# Designing a nanobody against thiamine-phosphate synthase

The target is thiamine-phosphate synthase from Bacteroidota: MFITLQDSQYSIKDQVGDYLAGGGQLVQFRVKGHLPRGLEREAGMIQRKCEQAEARMIVNDYVDVAQEVGAWGVHLGQDDASPKAARATLRPDAVVGATAHSWEEVLALKNAPIDYIGLGPLHFTSTKTNLAQILGYQGVEDILGKMLSANINIPVYVVGGVENQDVRPLIKMGAYGVAVSGSIALASDIVFATQKFLESIAKGIR

The starting nanobody, numbered sequentially along its chain: QVQLQESGGGLVQAGGSLRLSCAASGSIFEIFDGGWYRQAPGKQREFVAISGYRGSRPAGSVKGRFTISRDNAKNTVYLQMNSLEPEDTAVYYCNVLIVFFLYWGQGTQVTVSA

Every structure and effect described here is a computed prediction, and none comes from measurement.

## CDR1 and CDR3 at the target's aromatic residues

The first design makes the swap E30R in the nanobody's CDR1, and predicted affinity stays about the same. Both glutamate and arginine hydrogen-bond to the target's Tyr176 through their backbone, which probably explains why reversing the side chain's charge matters so little. The starting sequence remains the running best.

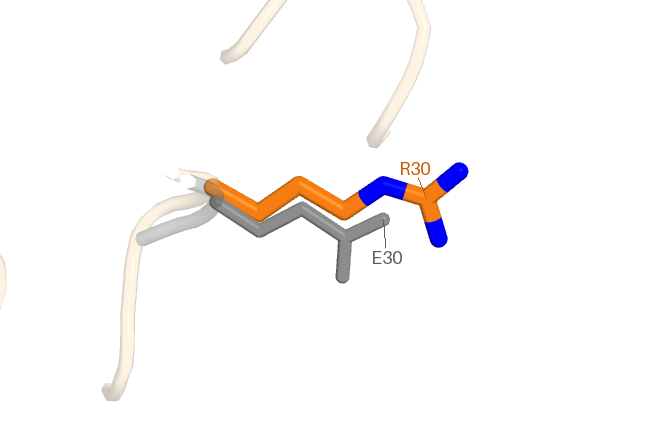
E30R, with no target residue near enough to draw; close-ups show the old side chain in gray, the new one in orange and target residues in blue. Throughout, dashed lines are the polar contacts of just the one model drawn; some don't hold up in repeat predictions, and the text doesn't count them.

With L97F in CDR3, the nanobody is predicted to bind better. Leucine rests against the target's Trp72, while phenylalanine also reaches Leu26 and Arg56. The broad ring seems to cover this patch more fully, and aromatic faces pair well with arginine. The binder's Asp33 also settles against Trp72, and its Arg57 against the target's Arg91. This design becomes the running best.

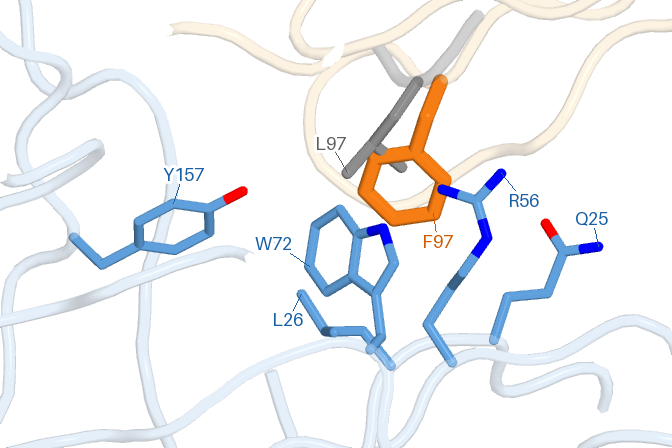
L97F among the target's Gln25, Leu26, Arg56, Trp72 and Tyr157.

Combining I28L with V99Y is expected to reduce affinity sharply, and the pair is dropped. In the running best, the binder's Ile28 and Val99 both lean on the target's Ile205, with Val99 also hydrogen-bonding through its backbone to Tyr157 and Tyr176. The variant has no reliable placement on the target. A tyrosine may be too bulky here, but either swap could be responsible.

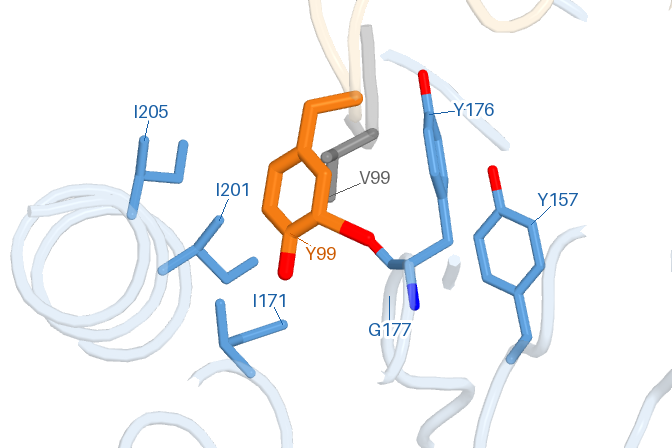
V99Y beside the target's Tyr157, Ile171, Tyr176, Ile201 and Ile205.

## CDR2 near the target's Asp115

The swap R54K is predicted to bind worse. The binder's arginine lies along the target's Pro113, Ile114 and Asp115, despite the like charge of Arg87 nearby. Lysine keeps only Ile114, and the binder's Arg57 loses touch with the target's Arg91. Since the charge is unchanged, the reduced contact in this pose is the likelier cause. Arg54 stays.

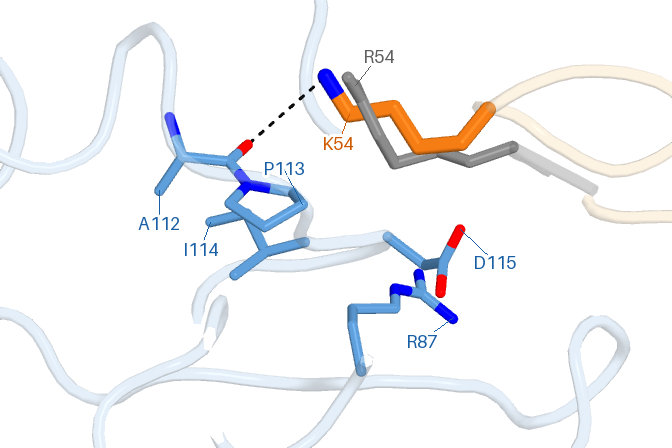
R54K with the target's Arg87 and the stretch from Ala112 to Asp115.

## CDR3 around the target's Gln25

When F101R and L102S go in together, the modelled interaction gets much stronger. The binder's Phe101 sits against the target's Leu198, Ile201, Ala202 and Ile205, whereas Arg101 lies against Gln25. Ser102 keeps leucine's backbone hydrogen bond to Gln25 and adds a side-chain bond.

Meanwhile, the binder's Phe100 leaves the target's Met1, Tyr157 and Val178 and picks up Ala202 and Ile205. The loop appears to resettle, with polar residues facing a polar glutamine and its remaining tip phenylalanine covering the helix. Neither swap can take the credit alone, and both enter the running best.

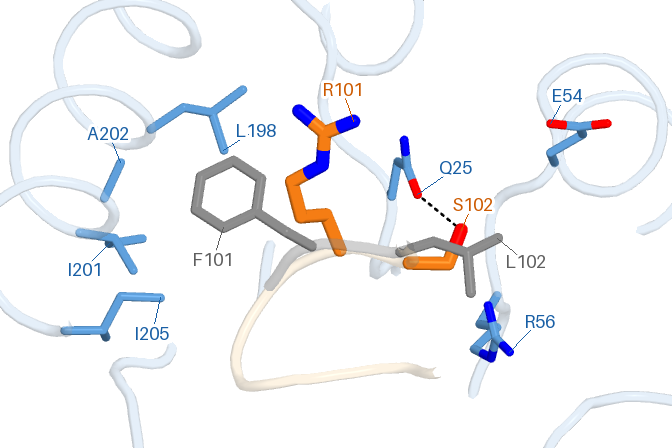
F101R and L102S with the target's Gln25, Glu54, Arg56, Leu198, Ile201, Ala202 and Ile205.

## The flanks of the site and the target's Ile205

Predicted affinity falls steeply with G26Y and R54Y. The binder's Gly26 only grazes the target's Ile205 and Arg206, while its Arg54 now hydrogen-bonds to the backbone of the target's Ala112 and Ile114. The variant finds no convincing way to dock, so there are no new contacts to compare. Either ring might crowd its surroundings, and neither is kept.

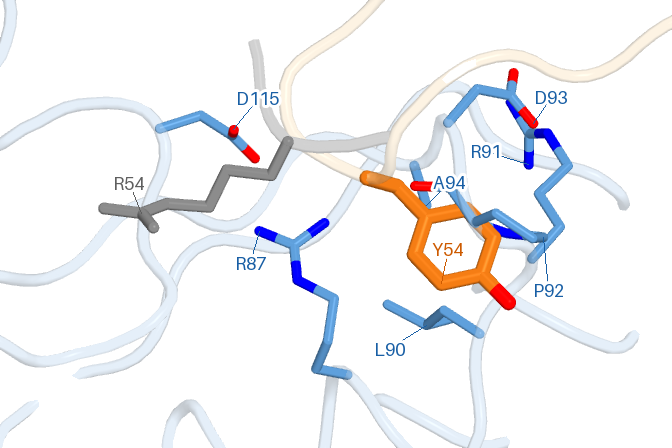
R54Y, laid onto the earlier design's pose, near the target's Arg87, Leu90 to Ala94, and Asp115.

The next design carries V99I and is predicted to bind far worse. Like valine, isoleucine makes backbone hydrogen bonds to the target's Tyr157 and Tyr176 and touches Tyr176 and Ile205. The losses are in CDR1: the binder's Ile28 gives up both its backbone bond and its side-chain contact with Ile205, and its Phe29 leaves the target's Ala175. One extra carbon may be enough to nudge the neighbouring loop away. Val99 stays.

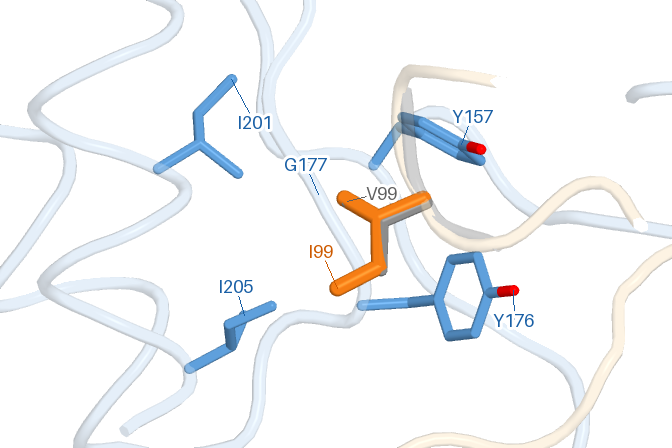
V99I among the target's Tyr157, Tyr176, Gly177, Ile201 and Ile205.

Pairing R54K with R57K is predicted to diminish binding greatly. In the running best, the binder's Arg54 bonds to the target's backbone, and its Arg57 forms a salt bridge with Asp93 while lying against Arg91. The double-lysine design cannot be placed with confidence. Lysine preserves the charge but lacks arginine's flat, branched hydrogen-bonding tip, which may matter at one or both positions. The arginines are retained.

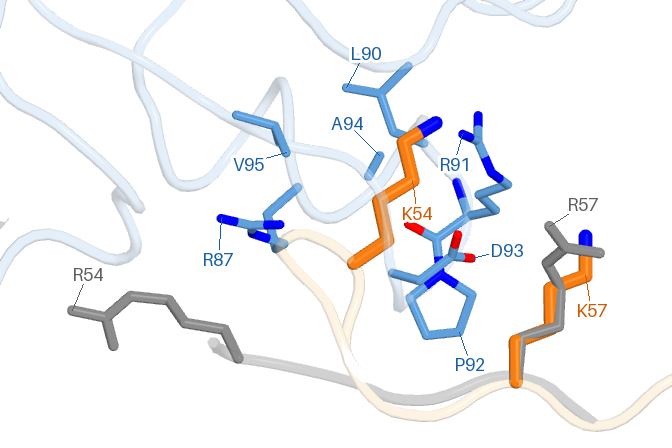
R54K and R57K, laid onto the earlier design's pose, near the target's Arg87 and Leu90 to Val95.

## CDR1 along the target's Tyr176 and helices

With I28Y and F32Q, the modelled interaction gets much weaker. The binder's Ile28 holds the target's Ile205, and its Phe32 nestles among Trp72, Val95, Asp115, Tyr116, Pro155 and Tyr176. No dependable complex emerges for the variant. Glutamine would plausibly be a poor filler for that largely aromatic pocket, though the tyrosine at 28 may share the blame. Both swaps are discarded.

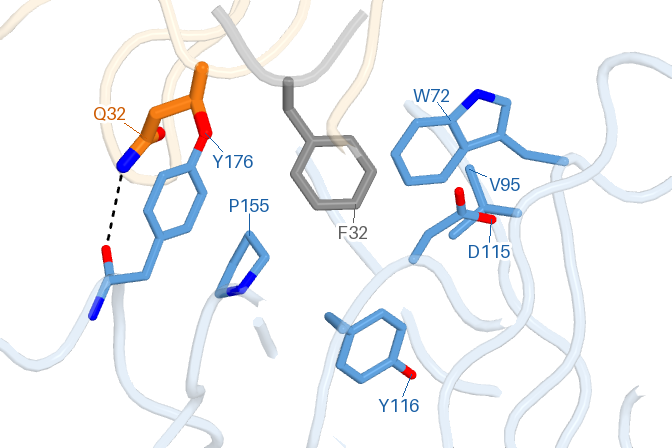
F32Q amid the target's Trp72, Val95, Asp115, Tyr116, Pro155 and Tyr176.

F29M together with F100D is expected to enhance affinity. Met29 keeps phenylalanine's contacts with the target's Ile171, Tyr176 and Ile205, though not Ala175. Asp100 touches only Ile201, giving up Leu198, Ala202 and Ile205, and the binder's Val99 also leaves Ile205. In return, the binder's Ser27 and Tyr53 gain hydrogen bonds to the backbone of the target's Ile205 and Asn153, respectively. Slimmer side chains may let the loops seat better, but the contacts only partly explain the gain. The pair joins the running best.

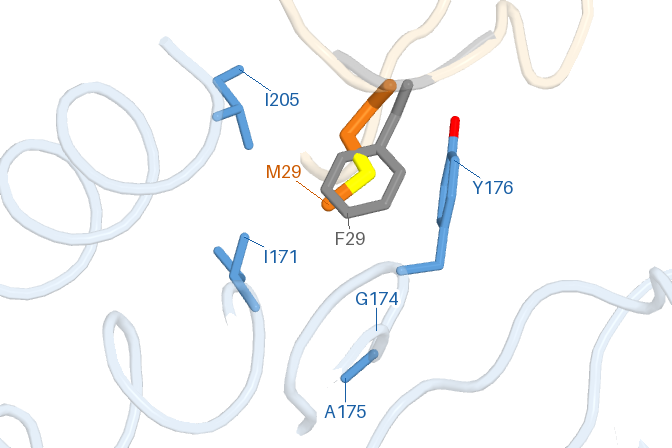
F29M beside the target's Ile171, Gly174, Ala175, Tyr176 and Ile205.

The design with I98Y and Y103I is predicted to bind worse. The binder's Ile98 only brushes the target's Tyr176, and its Tyr103 only brushes Ile205. After the swaps, Tyr98 presses on Ile205, as Val99 does again, and Ile103 makes no lasting contact. The binder's Ser27 and Ile28 both lose their hold on Ile205, so CDR3 seems to gain this residue at CDR1's expense, much as CDR1 lets go with V99I. The running best is unchanged.

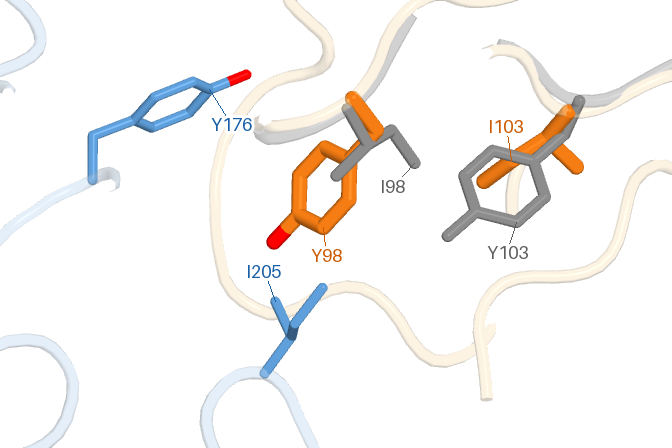
I98Y and Y103I near the target's Tyr176 and Ile205.

I28V leaves predicted affinity essentially level. Valine preserves both the backbone-to-backbone hydrogen bond and the side-chain contact with the target's Ile205, suggesting that a smaller branched residue is enough. With no clear gain, Ile28 stays.

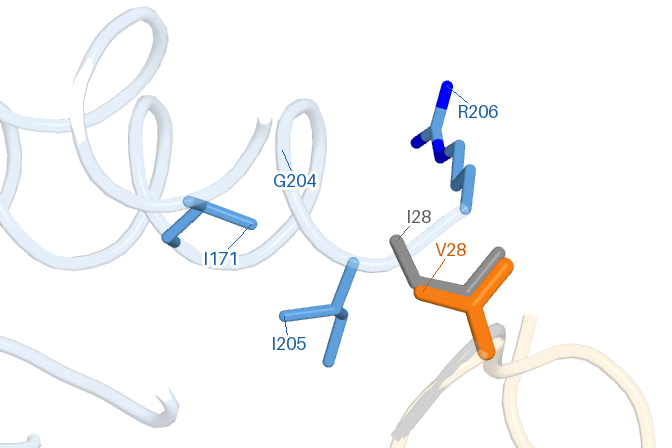
I28V with the target's Ile171, Gly204, Ile205 and Arg206.

## CDR2 along the target's Ala112 to Asp115 loop

Y53P with R54V is predicted to bind about as well as the running best. Pro53 still touches the target's Asp115 but loses tyrosine's contact with Pro155 and its bond to Asn153. Val54 gives up arginine's bonds to the target's Ala112 and Ile114, rests against Arg87 and Asp115, and keeps its own backbone bond to Asp115. Removing a positive charge beside Arg87 may offset the losses. The pair is not adopted.

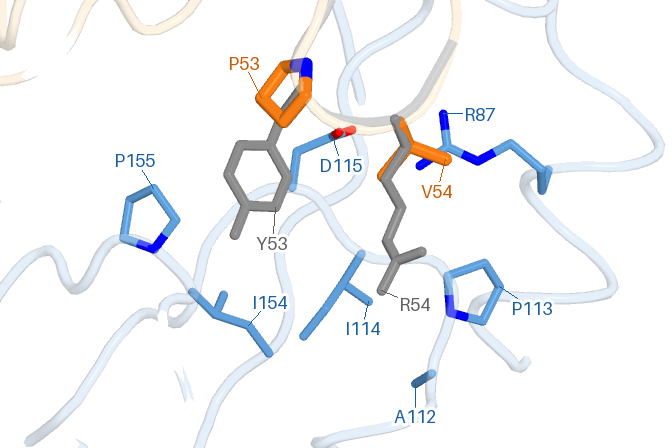
Y53P and R54V with the target's Arg87, Ala112 to Asp115, Ile154 and Pro155.

The modelled interaction also holds steady with Y53S and D100S. Ser53 trades tyrosine's contacts for a hydrogen bond to the target's Asp115, and Ser100 only skims the surface around Ile201. The binder's Ser27 loses its bond to the target's Ile205, and its Arg54 exchanges bonds to Ala112 and Ile114 for contact with Asp115. Neither Tyr53 nor Asp100 looks essential, but both remain.

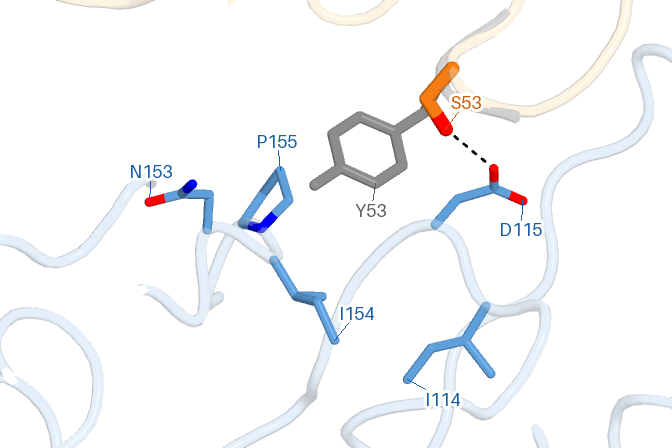
Y53S near the target's Ile114, Asp115, Asn153, Ile154 and Pro155.

Made on the current running best, R54K has little effect on predicted affinity. Lysine loses arginine's bonds to the target's Ala112 and Ile114 but lies along Arg87, Pro113, Ile114 and Asp115, keeping the backbone bond to Asp115. The binder's Tyr53 lets go of Asp115 and Asn153. Lysine covers more of the loop than in the earlier R54K design, which may be why it is tolerated here. Arg54 is retained.

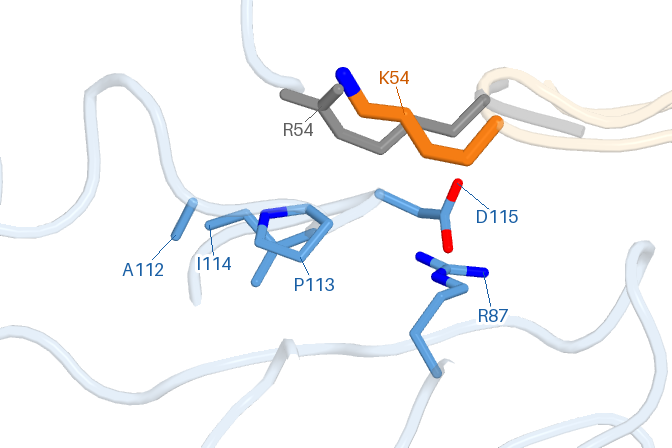
R54K alongside the target's Arg87, Ala112, Pro113, Ile114 and Asp115.

## What this target wants from a binder

The best design overall carries F29M, L97F, F100D, F101R and L102S: QVQLQESGGGLVQAGGSLRLSCAASGSIMEIFDGGWYRQAPGKQREFVAISGYRGSRPAGSVKGRFTISRDNAKNTVYLQMNSLEPEDTAVYYCNVFIVDRSYWGQGTQVTVSA

It is predicted to bind far better than the starting nanobody, and its interface is modelled with confidence.

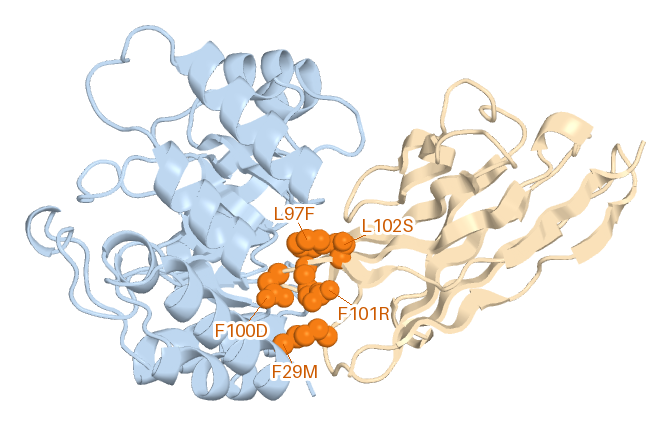
The whole final complex, with the target in pale blue, the binder in pale orange and side chains that differ from the start as orange spheres.

The predictions favor an aromatic core, with the binder's Phe32 in the pocket by the target's Trp72 and Tyr176, and its Phe97 across Leu26, Arg56 and Trp72. Beside these, the binder's Asp33 forms a salt bridge with Arg56. They also favor keeping CDR1 on the target's Ile205, using isoleucine or valine at binder position 28, methionine at 29 as paired with Asp100, and nothing larger than valine at 99.

At the CDR3 tip, the favored combination is polar: aspartate or serine at 100, with Arg101 and Ser102 facing the target's Gln25. Binder position 30 accepts either charge, and in the best design 53 and 54 tolerate smaller residues, though Arg57 is worth keeping opposite the target's Asp93.

The main thing to avoid is extra CDR3 bulk that displaces CDR1 from Ile205. Tyrosines at binder positions 26, 28, 54 or 99, glutamine at 32 and lysines at both 54 and 57 also warrant caution. Each appears in a design predicted to bind far worse, although those paired swaps leave the individual culprits uncertain.